The starting design is a 93-residue minibinder with no settled place on its target, a DUF3757 domain-containing protein from Pseudomonas. All structures and outcomes here are computed from models of the interface, not measured.

Target: MFKTITASAVLFSVLCSSVFADTAECPATASIKQQQESMGYSYTAPGPGGSVWKGENPQAQAGDLATFKFTAAAYRAKSSQGNTDVVSCDFEGTAQDAFARMTLYSFKDWKAAQGSKWQEQAPKPDEVAYCNATKQAECVFDYSALVK

Starting binder: MKVLKGKNTVWIIIELSDSSDKEKLKKEFEEKLEEAREEFKKIAEEEKVVIKLKAIYLRKNKSGYIVFLAGNDGSENGLDPDDIDVDEVFADF

Computed backbone of the complex, before any changes:
Amino acid sequence: MFKTITASAVLFSVLCSSVFADTAECPATASIKQQQESMGYSYTAPGPGGSVWKGENPQAQAGDLATFKFTAAAYRAKSSQGNTDVVSCDFEGTAQDAFARMTLYSFKDWKAAQGSKWQEQAPKPDEVAYCNATKQAECVFDYSALVK
Amino acid sequence: MKVLKGKNTVWIIIELSDSSDKEKLKKEFEEKLEEAREEFKKIAEEEKVVIKLKAIYLRKNKSGYIVFLAGNDGSENGLDPDDIDVDEVFADF
Repeated sequence: MFKTITASAVLFSVLCSSVFADTAECPATASIKQQQESMGYSYTAPGPGGSVWKGENPQAQAGDLATFKFTAAAYRAKSSQGNTDVVSCDFEGTAQDAFARMTLYSFKDWKAAQGSKWQEQAPKPDEVAYCNATKQAECVFDYSALVK
Repeated sequence: MKVLKGKNTVWIIIELSDSSDKEKLKKEFEEKLEEAREEFKKIAEEEKVVIKLKAIYLRKNKSGYIVFLAGNDGSENGLDPDDIDVDEVFADF
């Protein structure tokens, strides 16, 4: 004669998990925009929480963007430029210099998503975690906050 | 070494051989890096600005490896070119 208890417990567990973690992936290739610079081009794409993925390539040409494919993501806890918890997203086009590395940083408590193609789950501070894949959804990661 | 000057950015592009030997590539980079540091210093003096690096990364194309050094004039944030850590540049290798 009851109940509801089993279904309620399952829903309760799912809700508790999602409250404490956010997920992200590299931007969709179609969301990338190209801006002409005095040398080459820069690239922007929407990121989580109103943030912006950014990249620059002084050798870029206008036609490169249309040929871009996602090729890899990387995470590093610390960069030589002083940024922390940096995620980079690589896009390669058909021309020799058609390339953009788009970055966003300050992903607190970064962790490779379970079932992703990330090669390292929790790299040491001086290590880089790589995700070589052809789809952004294969390089999903978790984080607790994006501190800007 | 290629030097590309934009409005607020100086790019130095260091080309390395097409090799799978990480230590050989690091040595090639170290030799060419001294020339790049001198070029950043020369530009900083000529334009009367401070140059700090806003990006450094290693990339491969079909001709070999390339290291991009993106300097931004007038920025208080960034890395002094003299403080570049070669091992960190090749951490992506």

Each trial mutates the running best, which is replaced only when a variant beats it.

What does L4Y/R59L do in the binder's first and third strands?

Prediction: The variant comes out behind the start. It adds an aromatic ring and removes a positive charge, but neither design docks convincingly, so contacts cannot explain the difference.

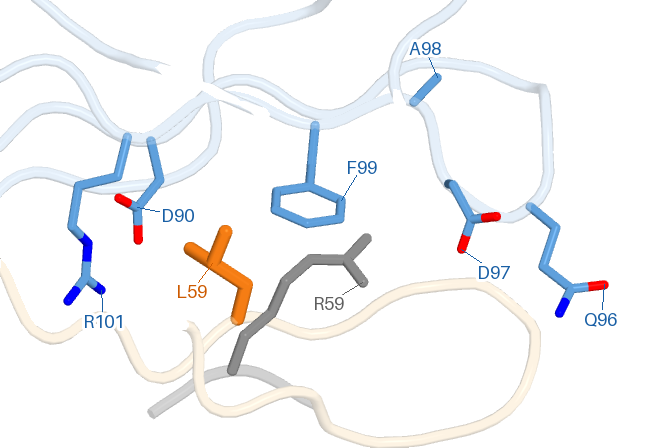
R59L near target Asp97, Phe99 and Arg101, with the old side chain gray, the new one orange and target residues blue. Throughout, dashed lines are the polar contacts of just the one model drawn; a bond that most other predictions lack is treated as absent in the text.

What about I66V/F68L, two smaller side chains in the fourth strand?

Prediction: Predicted affinity is higher, and this becomes the running best. A definite pose appears, with binder Leu68 against target Pro58, a natural nonpolar pairing. Val66 makes no consistent contact, though it could contribute indirectly.

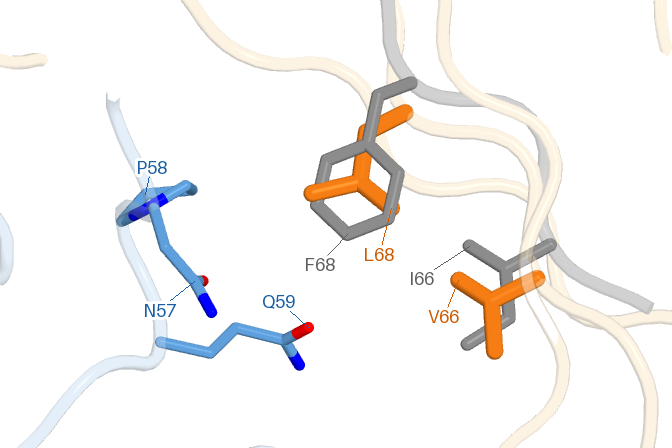
F68L and I66V with target Asn57, Pro58 and Gln59.

How does K5E/K54Q, replacing two strand lysines, fare?

Prediction: It falls far behind, and the pose becomes uncertain. Binder Lys5 only grazes target Met39, but Lys54 forms a salt bridge with target Glu56. Neutral glutamine cannot supply that charge, which may be part of the cost.

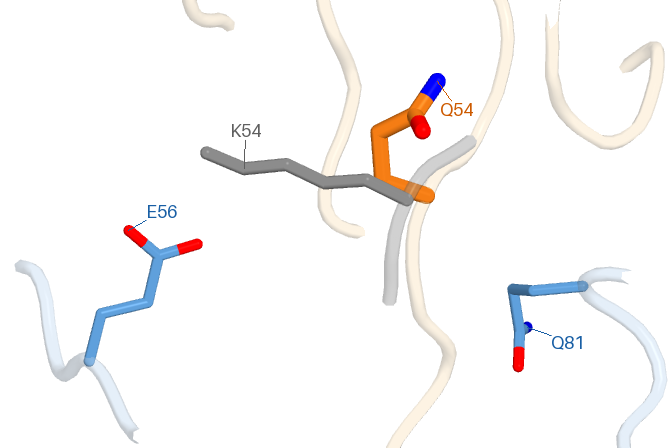
K54Q with target Glu56 and Gln81.

What happens with I13P/E88P, in the second strand and second helix?

Prediction: Predicted affinity is lower, with no reliable pose. In the running best, Ile13 rests on target Gln59 and Glu88 pairs with target Arg76. Proline lacks a backbone NH and tends to disrupt strands and helices, so either mutation could be responsible.

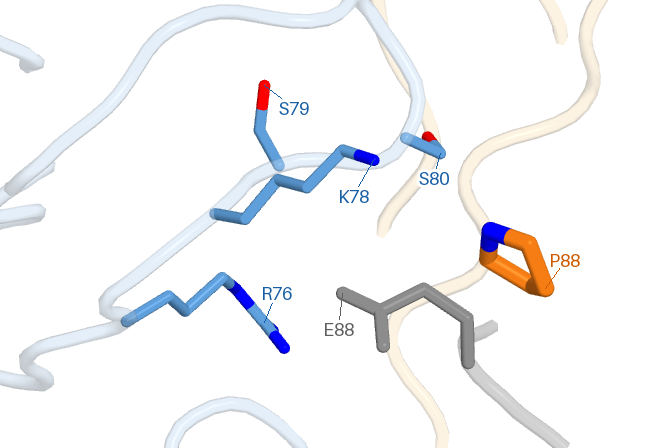
E88P laid onto the earlier pose, near target Arg76 and Ser80.

Where does K54R/Y57V take the third strand?

Prediction: This pair comes out ahead and is kept. Binder Arg54 preserves the salt bridge to target Glu56. Position 57 moves from target Arg101 to Phe99, a suitable partner for valine, while binder Leu79 leaves target Ser80. Neither mutation can be credited alone.

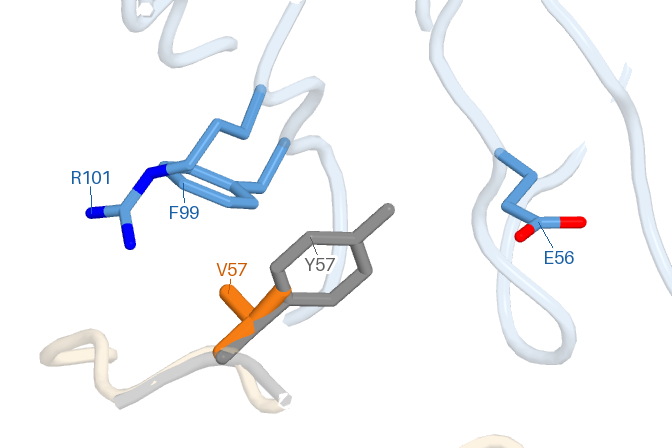
Y57V with target Glu56, Phe99 and Arg101.

What comes of removing two charges with R59Q/E88T?

Prediction: The variant moves ahead and becomes the running best. Binder position 59 gives up a salt bridge to target Asp97 and a hydrogen bond to the Gln96 backbone, but stays on Phe99. Binder position 88 loses its salt bridge to target Arg76 and stays on Ser80.

The pose shifts: binder Lys60 takes over from Val57 on target Phe99, and binder Asn61 moves from target Gln96 to hydrogen-bond with Asp97. The new fit may outweigh the lost charge pairs.

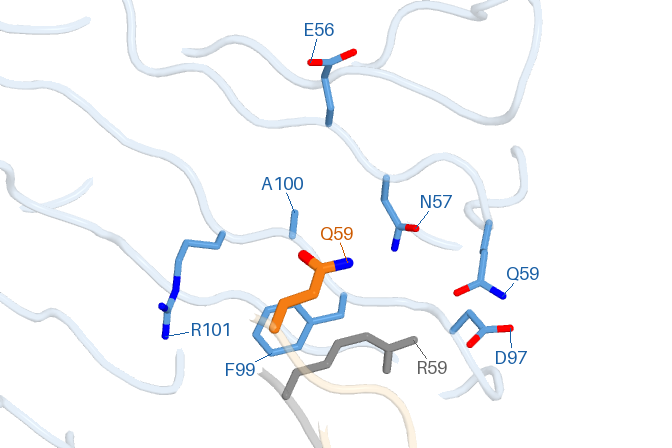
R59Q with target Asp97, Phe99 and Arg101.

How do two binder loops respond to G6A/K62M?

Prediction: Predicted affinity is much lower. Gly6 only brushes target Ser38 and Met39, whereas Lys62 lies along target Thr94, Ala95 and Gln96 and hydrogen-bonds to the backbone of Gly93 and Gln96. Neither replacement holds a contact. The pose shifts, and the neighboring Lys7, Lys60 and Asn61 lose interactions too, suggesting that both loops help position the binder.

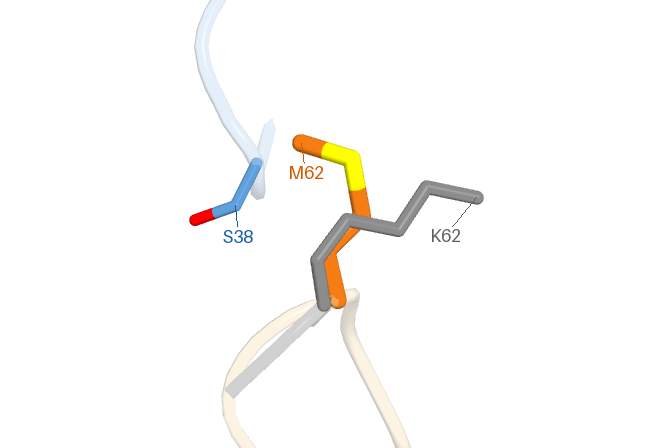
K62M with target Ser38, the old binder laid onto the new pose.

What is the effect of A55V/F93Y, in the third strand and at the C-terminus?

Prediction: The design drops far behind and no longer docks reliably. Binder Ala55 only skims target Gln81, while Phe93 uses its backbone to hydrogen-bond with target Arg76 and Tyr130. Both replacements add bulk, but the contacts do not reveal which matters.

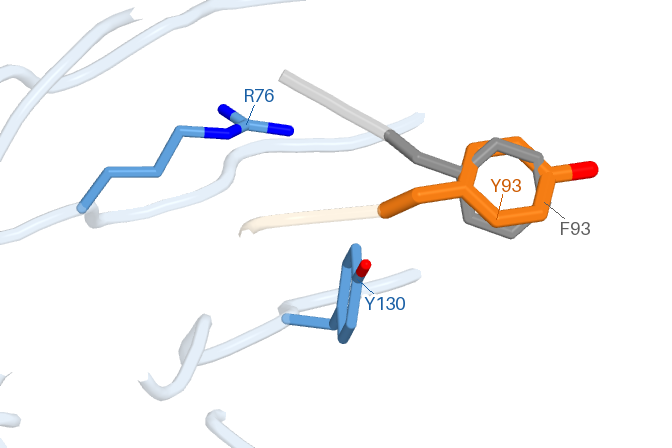
F93Y laid onto the earlier pose, with target Arg76 and Tyr130.

What does T88L do on its own?

Prediction: It comes out behind. Leucine sits against target Ser80 as threonine does, but binder Phe93 loses its backbone hydrogen bond to target Arg76. The larger, nonpolar side chain may disturb how the nearby C-terminus sits.

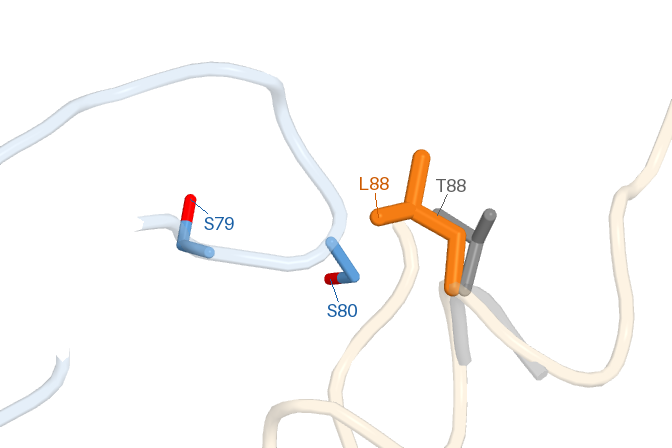
T88L with target Ser79 and Ser80.

How does K7D/Q59R, which restores the starting arginine, compare?

Prediction: Predicted affinity falls sharply. Binder Asp7 keeps the backbone hydrogen bond to target Ser38, and Arg59 regains its salt bridge to target Asp97. Yet the pose shifts: binder Val57 returns to target Phe99 and Asn61 to Gln96, while Lys60 leaves Phe99 and Lys62 loses its bond to Gly93. One salt bridge seems poor compensation, though the charge reversal at position 7 may also matter.

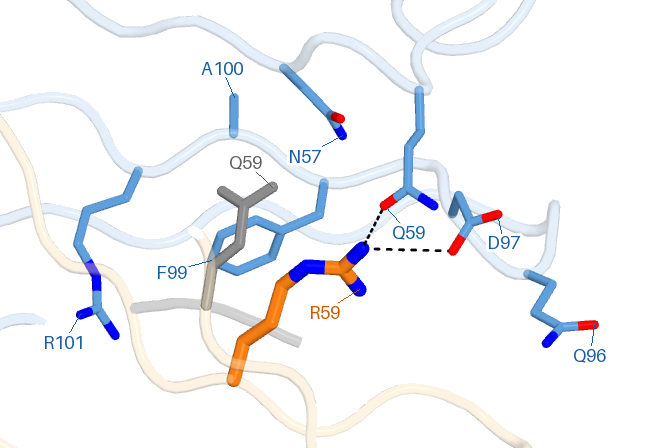
Q59R with target Gln96, Asp97 and Phe99.

And Q59W/S63N, in the third strand and the loop after it?

Prediction: This variant trails by a wide margin. Binder Trp59 covers target Asp97 and Phe99, but Asn63 hardly reaches target Gln96, to which Ser63 hydrogen-bonds. Binder Lys60, Asn61 and Lys62 lose the same contacts as with Arg59, hinting that a large residue at 59 displaces this stretch.

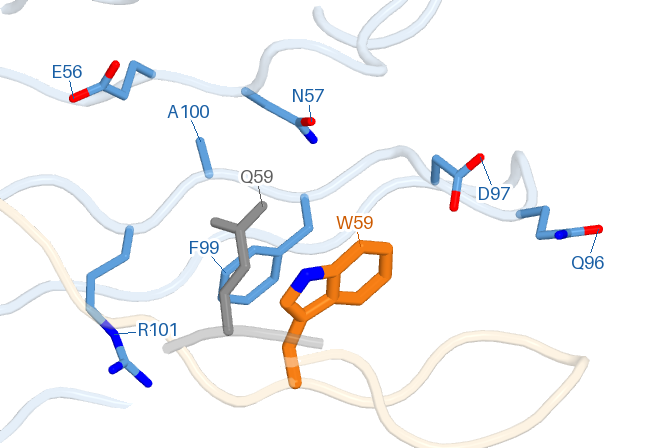
Q59W with target Gln96, Asp97 and Phe99.

What does K2R/G6E change near the binder's N-terminus?

Prediction: The pair ends up behind, although two glancing contacts become closer. Binder Arg2 hydrogen-bonds to target Gln59, and Glu6 leans on target Met39. Binder Lys7, however, loses its backbone bond to target Ser38. Ala6 accompanies the same loss, so the loop may need glycine's flexibility.

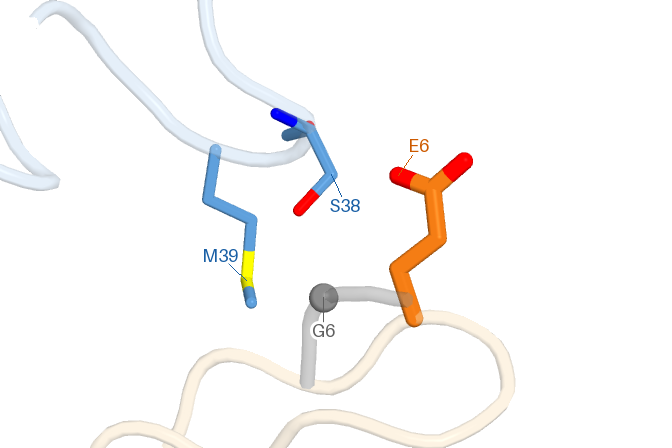
G6E with target Ser38 and Met39.

What happens when V57Y alone brings back the starting tyrosine?

Prediction: Predicted affinity rises, giving a new running best. Binder Val57 has no stable partner in the current pose, whereas tyrosine is long and polar enough to lie against target Glu56 and hydrogen-bond to it. Binder Gln59 gains a bond to the Glu56 backbone and Lys2 one to target Gln59, while Leu58 loses its backbone bond to target Arg101. The earlier gain with K54R/Y57V may therefore have come from arginine, or depended on the earlier pose.

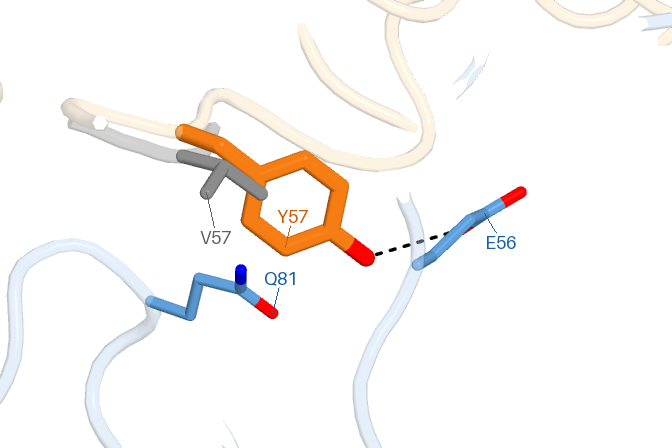
V57Y with target Glu56 and Gln81.

How does the design take L58E/T88Y?

Prediction: It lands far behind, without a dependable pose. Binder Leu58 has little contact with target Arg101, and Thr88 sits on target Ser80. Glutamate could disturb the third strand, or tyrosine could crowd a spot where leucine already does worse.

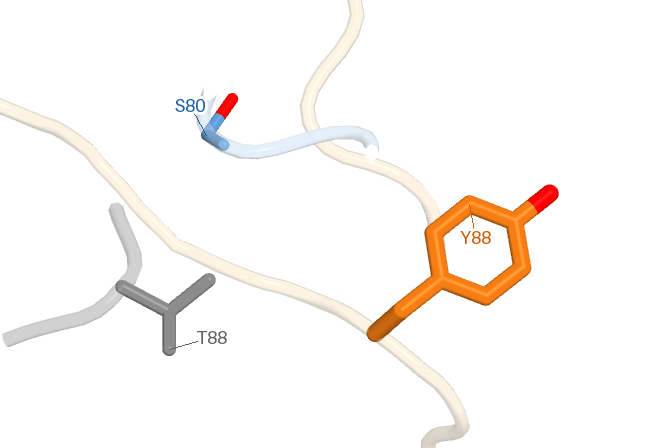
T88Y laid onto the earlier pose, beside target Ser80.

What follows from N61D/F93Y?

Prediction: Predicted affinity is far lower. Binder Asn61 hydrogen-bonds to target Asp97, but Asp61 puts a negative charge beside it, and binder Lys60 comes off target Phe99. Binder Tyr93 keeps the backbone bonds to target Arg76 and Tyr130, so repulsion is the likelier cause, although the mutations are not tested separately.

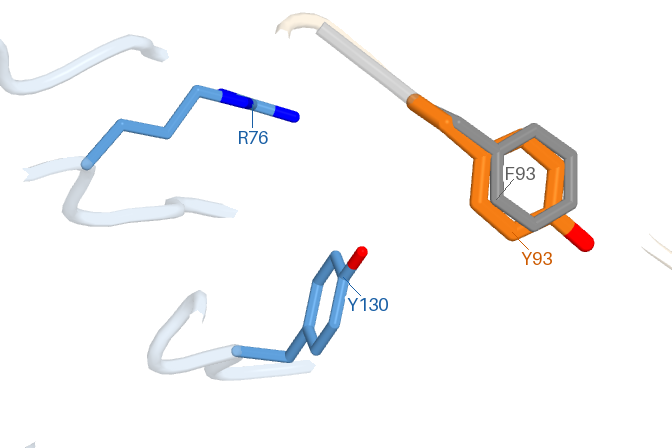
F93Y with target Arg76 and Tyr130.

What about the opposite charge at 61, in N61K/L68T?

Prediction: The variant comes out well behind, its pose unresolved. Lysine could in principle pair with target Asp97, but it is much longer than asparagine. Threonine also replaces the binder leucine on target Pro58 with something smaller and more polar. Either could undo the fit.

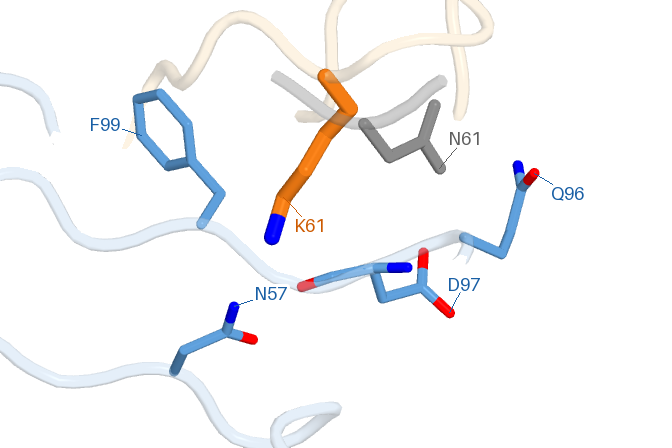
N61K laid onto the earlier pose, near target Gln96, Asp97 and Phe99.

The overall best is the V57Y variant, which carries K54R/R59Q/I66V/F68L/E88T relative to the start. It has a confidently modelled interface and much higher predicted affinity.

Final binder: MKVLKGKNTVWIIIELSDSSDKEKLKKEFEEKLEEAREEFKKIAEEEKVVIKLRAIYLQKNKSGYVVLLAGNDGSENGLDPDDIDVDTVFADF

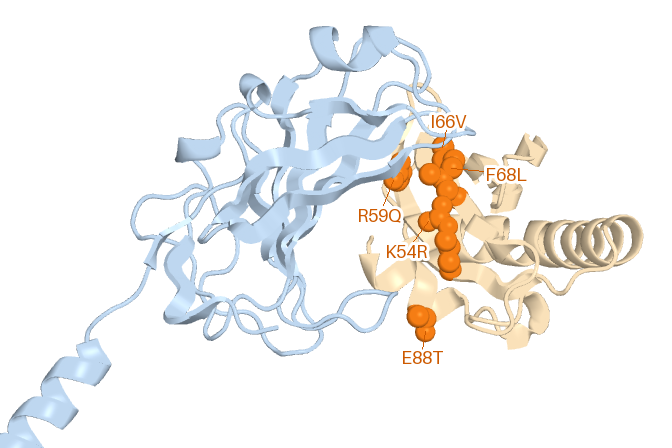
The final complex, with the target pale blue, the binder pale orange and side chains that differ from the start as orange spheres.

For this target, the predictions favor nonpolar cover over Met39 and Pro58, supplied by binder Leu4 and Trp11, with Leu68 also on Pro58 and Ile13 on target Gln59. Target Glu56 suits a positive charge at binder position 54 and a tyrosine at 57.

Along target Gly93 to Phe99, they favor a run of polar binder residues: Gln59 and Lys60 on Phe99, neutral Asn61 on Asp97, Lys62 along the loop backbone and small Ser63 on Gln96. Near the binder's C-terminus, compact Thr88 and Asp92 meet target Ser80, while the backbone of residues 91 to 93 bonds to target Arg76, Arg101 and Tyr130.

The changes to avoid are bulk at binder positions 59 and 88, charge at 61, replacing Gly6 or Lys62, and proline in the contacting strands or helix. Most of these appear only in paired mutations, so they are tentative. The predictions favor keeping the whole network of contacts over adding a single salt bridge.